# Mutating a minibinder against dTTP/UTP pyrophosphatase

The target is a dTTP/UTP pyrophosphatase from Bacteroidota.

Target sequence: MYLKNLEKYNIILASKSPRRQQLLKGLDIPFSVQVTEADESYPENLLPEEIPVFLAQQKAKELKKNIKPKDLIITADTIVWLHKEVLGKPVDHDDAFRILTKLSGNKHEVITGVCITTKQTQISFFAKTDVYFKTLDDFEINYYIEKYKPYDKAGAYGVQEWIGYIGVERVDGSFYNVMGLPIMRLYEHLKEF

Starting binder: MTSKEVIEIARKIAKERDEQLDIIRNEDAGSLVLSIGDKGILVVKNDEPTFVRPKDGRLFPRR

Predicted complex (target, then binder):
């Protein structure tokens, strides 16, 4: 393991997201997965970059109740922000179609908040990435929804999937942040523990 | 005083009080917010610390 400073910790990723698990595994660090239920509500007056940080902190707060001296807990939350609106996880096909239609032909922001928590210290940060979609036709949108069923994804899409191949014209920022974890910035913060 | 120096002092204070140090970074703005326990917020921007938590519930200092 390259990050020798982390050998003293039991690293815990508090996320069900297969994408976040894959990205963290790519840092060549051992970790366990521990899931938590957290309130997904947030104060109405938060800036878009504050929302995912707040939600990542809420997840950490639940796990901190039983935190052990060697635990290092990583929580994260990702939002898709377009025209002053958070585009969440679609509830059904029609909602996914509505969301993707809004994203079509537009620039949106993907903002991930990350929280690293030990018994003594919590460090929180965010990463913002601009994503540019081409204009998608209705057949492309329906094909994607029916085949990939993006109901577990903010903004109704995964950039690493077919829709990213055919529909994303430009990414300004980290591609991995769009997948759900700003892994380079996370790595830089982990070096300081 | 630099951000690193402020963080190190805050770590010592948090350890002495047996309280958690919370750090929120806005790397785009070059700022951070520190809290020890639930008492007081220190905002550091451009190595100039200012003491106060925003009453409107914001997590980051205004630019």
């Amino acid at each position: 393991m390259y990050l020798k400073n982390l050998e003293k910790y039991n690293i815990i990723l508090a996320s069900k997201s297969p994408r976040r698990q894959q990205l963290l595994k790519g840092l060549d660090i051992p970790f366990s997965v521990q899931v938590t239920e957290a309130d997904e509500s947030y104060p109405e007056n938060l800036l878009p970059e504050e929302i995912p940080v707040f939600l990542a902190q809420q997840k950490a707060k639940e796990l901190k109740k039983n935190i052990k001296p060697k635990d290092l807990i990583i929580t994260a939350d990702t939002i898709v922000w377009l025209h002053k609106e958070v585009l969440g996880k679609p509830v059904d096909h029609d909602d996914a179609f509505r969301i993707l239609t809004k994203l079509s032909g537009n620039k949106h922001e993907v903002i991930t908040g990350v929280c690293i928590t030990t018994k003594q210290t919590q460090i929180s940060f965010f990463a913002k990435t601009d994503v540019y979609f081409k204009t998608l036709d209705d057949f492309e949108i329906n094909y994607y929804i029916e085949k990939y069923k993006p109901y577990d994804k903010a903004g109704a899409y995964g950039v690493q999937e077919w829709i990213g191949y055919i529909g994303v014209e430009r990414v300004d920022g980290s591609f991995y942040n769009v997948m759900g974890l700003p892994i380079m910035r996370l790595y830089e913060h982990l070096k300081e523990f | 005083m630099t951000s690193k120096e402020v963080i190190e002092i805050a770590r010592k204070i948090a350890k002495e009080r047996d309280e958690q140090l919370d750090i929120i970074r806005n790397e785009d703005a070059g700022s951070l917010v520190l809290s020890i326990g639930d008492k007081g917020i220190l905002v550091v921007k451009n190595d100039e610390p200012t003491f106060v938590r925003p009453k409107d519930g914001r997590l980051f200092p205004r630019r």

Every structure and outcome here is a computational prediction, and none comes from an experiment.

## Step 1: I23H + N26I

What happens when I23H + N26I changes the binder's first strand? The variant underperforms the starting design in silico.

Originally, binder I23 forms backbone hydrogen bonds with target Q122 and S124 and packs against target I123, while binder N26 rests on target F126. The variant has no reliable pose. Polar histidine may suit I123 poorly, but either mutation could be responsible, and both are dropped.

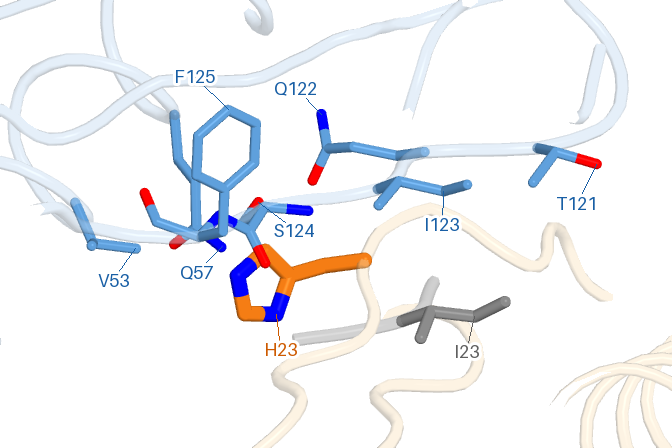
I23H laid onto the earlier pose near target Q122, I123 and S124, with the old side chain gray, the new one orange and target residues blue. Only one of the repeated predictions is pictured each time, with dashes for its possible hydrogen bonds; the text counts only contacts that most of the models share.

## Step 2: I23W

How does I23W fare on its own? Computed binding goes down relative to the starting design, which stays.

The strand pairing and I123 contact of isoleucine give way to an uncertain placement. Tryptophan is hydrophobic too, so greasiness alone seems insufficient. Isoleucine's compact, branched shape favors strands and may fit better here.

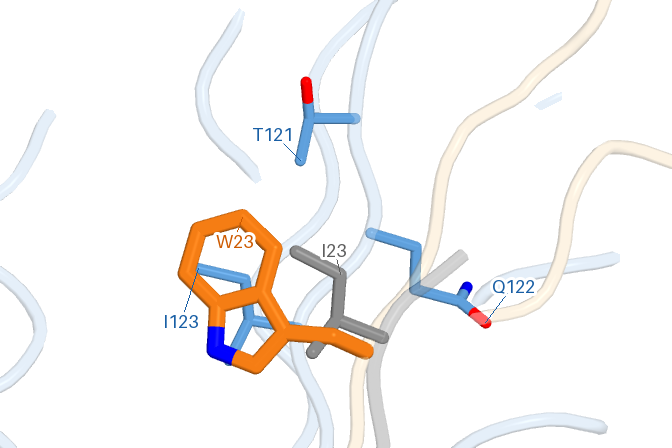
I23W laid onto the earlier pose beside target T121, Q122 and I123.

## Step 3: R58E

What does reversing a charge with R58E do in the binder's C-terminal loop? The modelled interaction gets stronger, and this becomes the best design so far.

R58 only grazes target L47 and E50, and E58 only grazes E50. The new contacts come from binder R62, which now lies against L47 and forms a salt bridge with E50. The mutation may act indirectly by repositioning the loop.

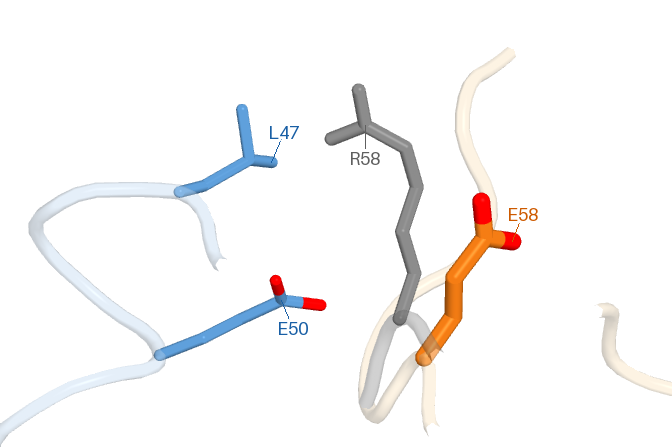
R58E with target L47 and E50.

## Step 4: L21V + I24F

How does the first strand respond to L21V + I24F? The pair underperforms the best design so far in silico and is discarded.

Binder L21 pairs its backbone with target Q120 and Q122, and binder I24 sits against target S124. After mutation, the binder cannot be placed with confidence. The shorter valine or the bulkier phenylalanine might disturb the pairing, but this step cannot separate them.

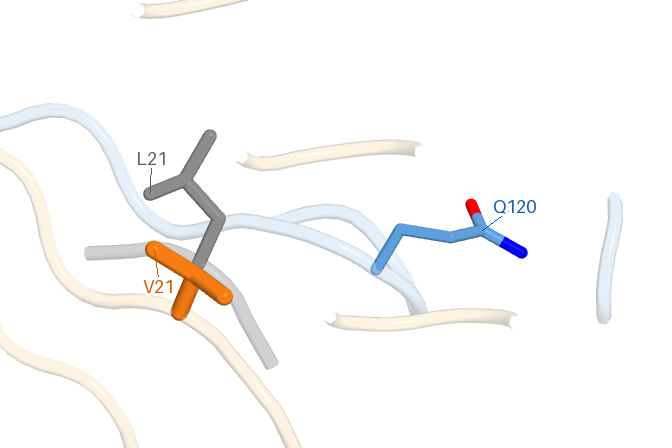
L21V next to target Q120.

## Step 5: F60I

What follows from F60I in the C-terminal loop? The modelled interaction gets weaker, so F60 stays.

Binder F60 lies against target E49, E50 and F126, and its backbone hydrogen-bonds to E50. With isoleucine, no dependable pose emerges. A broad aromatic ring probably covers this surface, including the ring of F126, in a way that a smaller aliphatic group cannot.

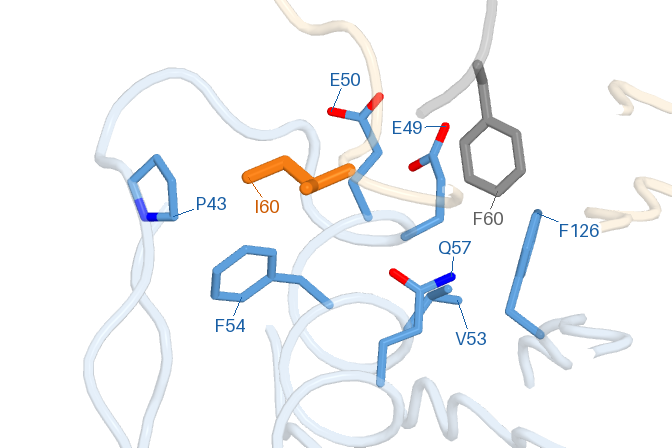
F60I laid onto the earlier pose among target residues including E49, E50, F54 and F126.

## Step 6: I23Y + N26Y

What comes of putting tyrosines on the first strand with I23Y + N26Y? Computed binding falls sharply against the best design so far, and neither is kept.

Binder I23 and N26 contact target I123 and F126 respectively, whereas the variant has no trustworthy pose. Trouble with a ring at position 23 would agree with I23W, although N26Y may contribute.

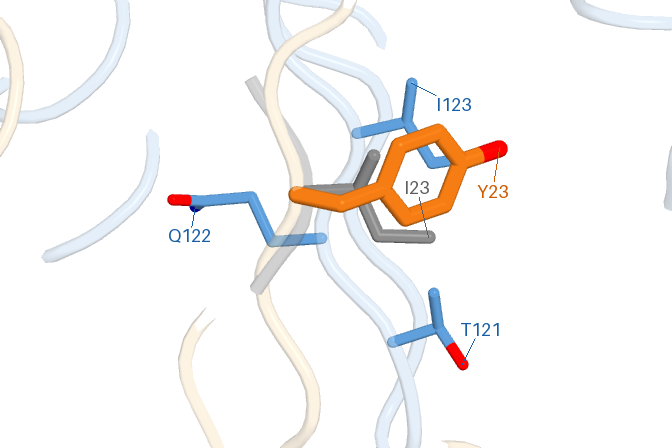
I23Y laid onto the earlier pose near target T121, Q122 and I123.

## Step 7: R11L

Does R11L, in the binder's first helix, make a difference? Computed binding is essentially unchanged, and R11 is retained.

The arginine hydrogen-bonds to target T121. Leucine has no polar side-chain group and merely brushes that residue, which suggests the bond contributes little.

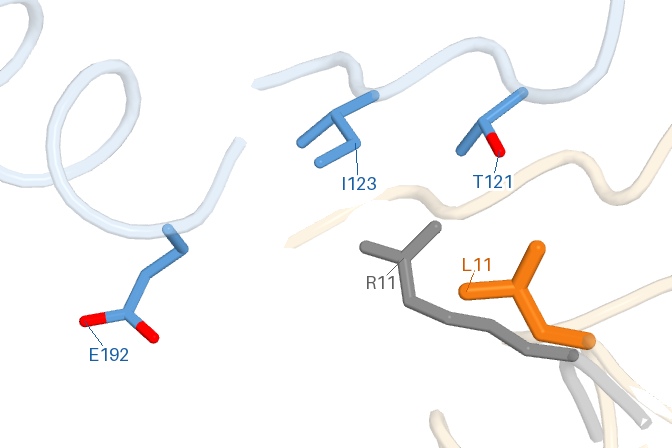
R11L with target T121, I123 and E192.

## Step 8: I23S

What about a small, polar side chain, I23S? It is expected to hurt binding badly, leaving the best design so far in place.

Serine could in principle make the same backbone bonds to target Q122 and S124, yet no convincing pose is found. It offers little nonpolar surface to target I123. Since both larger and smaller replacements lose ground, the position appears to need isoleucine's particular size and shape.

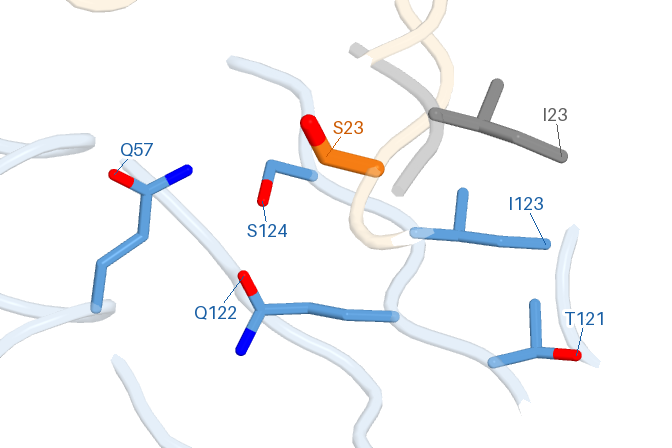
I23S laid onto the earlier pose near target Q57, Q122, I123 and S124.

## Step 9: F60L

How does leucine do in the C-terminal loop, as F60L? It underperforms the best design so far in silico and is set aside.

L60 keeps no stable target contact, giving up phenylalanine's interactions with target E49, E50 and F126. Elsewhere, binder I24 leaves target S124, while binder R25 gains a salt bridge to target E192. Together with F60I, this points to a need for the ring.

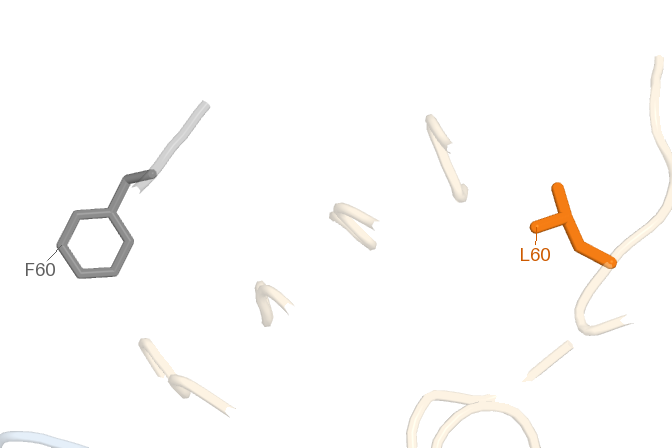
F60L with the old binder laid onto the new pose, where no target residue is near enough to draw.

## Step 10: R62H

What is the effect of R62H, near the binder's C-terminus? The modelled interaction holds about level, so R62 remains.

Histidine, shorter and mostly uncharged, loses the contact with target L47 and the salt bridge to target E50. The backbone bonds from binder L59 and F60 to E50 also vanish, as does F60's contact with E49. These interactions seem dispensable, so R62's contacts alone probably do not explain the gain from R58E.

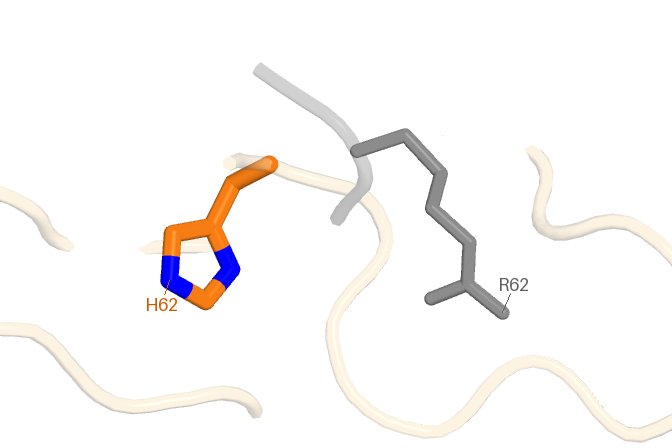
R62H with the old binder laid onto the new pose, with no target residue close enough to show.

## Step 11: R25Y

What does R25Y bring to the first strand? Computed binding goes up, and the variant becomes the best design so far.

Binder R25 pairs its backbone with target S124 and leans on target H189. Tyrosine preserves both interactions and also packs against target I123, though binder F60 loses touch with target E49. The ring plausibly covers the surface between the target's strand and helix better than a flexible, charged arginine.

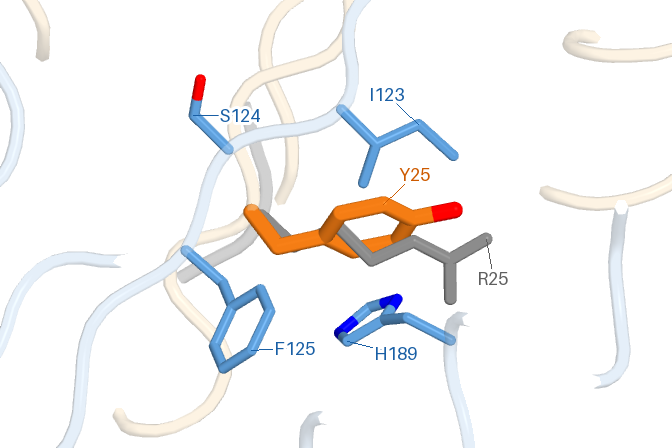
R25Y with target I123, S124, F125 and H189.

## Step 12: L59H

How does the C-terminal loop take L59H? The variant performs about the same in silico, and leucine stays.

Binder L59 lies against target E50 and V53, with a backbone bond to E50, whereas H59 has no lasting contact. Binder F60 loses its backbone bond to E50, and binder R62 its bond to the backbone of target N45. However, F60 now reaches V53, which may compensate.

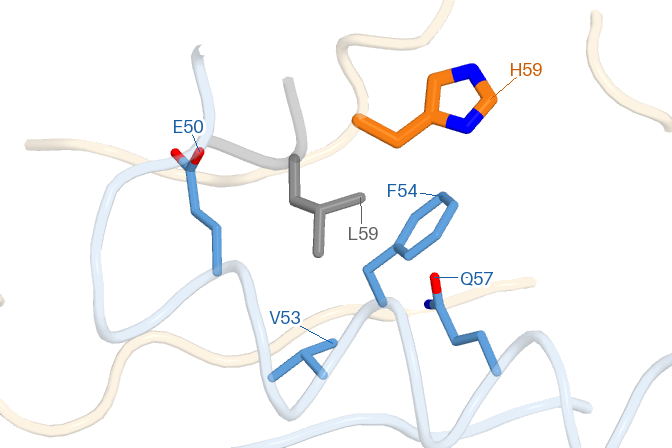
L59H near target E50, V53, F54 and Q57.

## Step 13: Q20F + V43Y

What results from Q20F + V43Y, in the loop before the binder's first strand and on its third strand? The pair outperforms the best design so far in silico and is carried forward.

Binder Q20 hydrogen-bonds to target K64 and touches Q120 and T121. F20 gives up that bond but spreads across target K64, K119, Q120, T121 and Q122, whose side-chain carbons can support a ring. Binder L21 gains contact with T121, and binder R11 forms a salt bridge and a hydrogen bond with target E192, the latter to its backbone.

Binder position 43 makes no persistent target contact as either residue. Q20F is thus the likelier contributor, but neither mutation is tested alone.

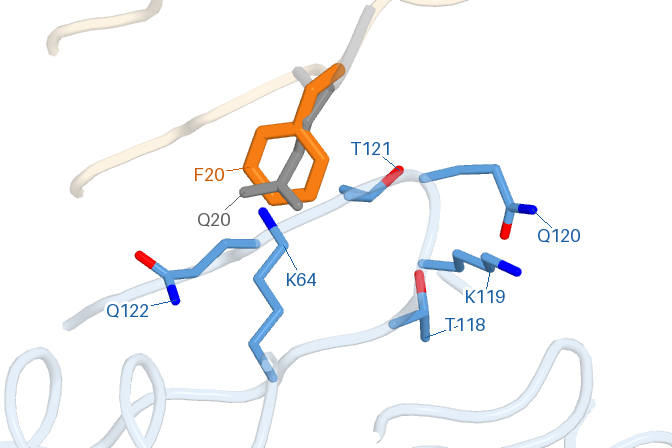
Q20F with target K64 and the stretch from T118 to Q122.

## Step 14: D22N

Does removing a charge from the first strand with D22N matter? Computed binding hardly moves, and D22 is kept.

Both side chains only skim target Q122. The bonds from binder R11 and Y25 to target E192 disappear, suggesting that they are easily exchanged or add little.

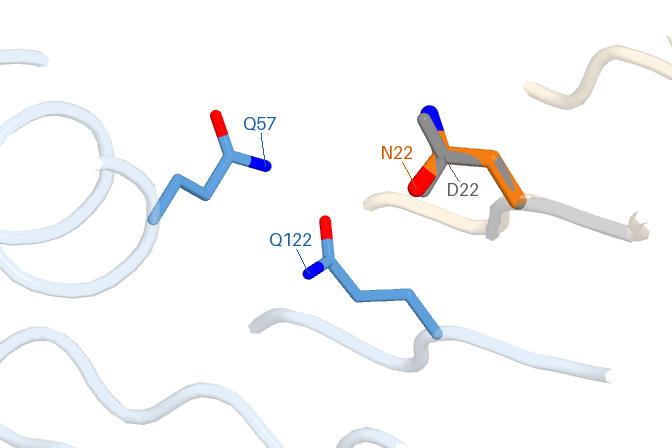
D22N beside target Q57 and Q122.

## Step 15: R11N

How does R11N play out in the first helix? The modelled interaction is about as strong as in the best design so far, so the mutation is not adopted.

Asparagine loses arginine's salt bridge and hydrogen bond to target E192 and makes no steady contact of its own. Binder Y25 also loses its packing and hydrogen bond with E192. As with R11L, arginine appears optional here.

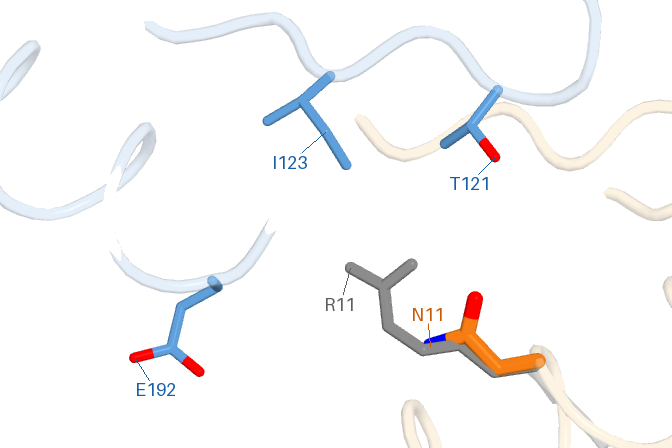
R11N with target T121, I123 and E192.

## The resulting design

The best design overall comes from step 13 and carries Q20F + R25Y + V43Y + R58E. It far outperforms the starting design in silico, and its interface is predicted with confidence.

Final binder: MTSKEVIEIARKIAKERDEFLDIIYNEDAGSLVLSIGDKGILYVKNDEPTFVRPKDGELFPRR

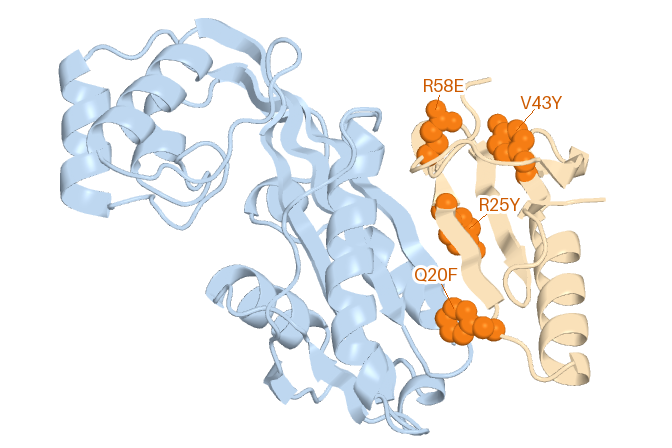
The whole final complex, with the target pale blue, the binder pale orange and side chains that differ from the start as orange spheres.

## What this target wants

The predictions favor a binder strand that pairs through positions 21, 23 and 25 with the backbone of target Q120, Q122 and S124. They favor isoleucine at 23 against target I123, tyrosine at 25 across target I123 and H189, and phenylalanine at 60 against target E50 and F126. Phenylalanine at 20 also looks favorable, though it is tested only alongside V43Y.

Glutamate at binder position 58 is preferred to arginine, probably indirectly. Binder E27 and D28 form salt bridges with target R185 from the starting design onward, but their importance is untested. Positions 11, 22, 59 and 62 tolerate the replacements tried, even when hydrogen bonds or salt bridges are lost.

The predictions argue against tryptophan or serine at 23, aliphatic replacements at 60, and the combinations I23H + N26I, I23Y + N26Y and L21V + I24F. Overall, they favor an undisturbed strand pairing flanked by well-placed aromatic rings.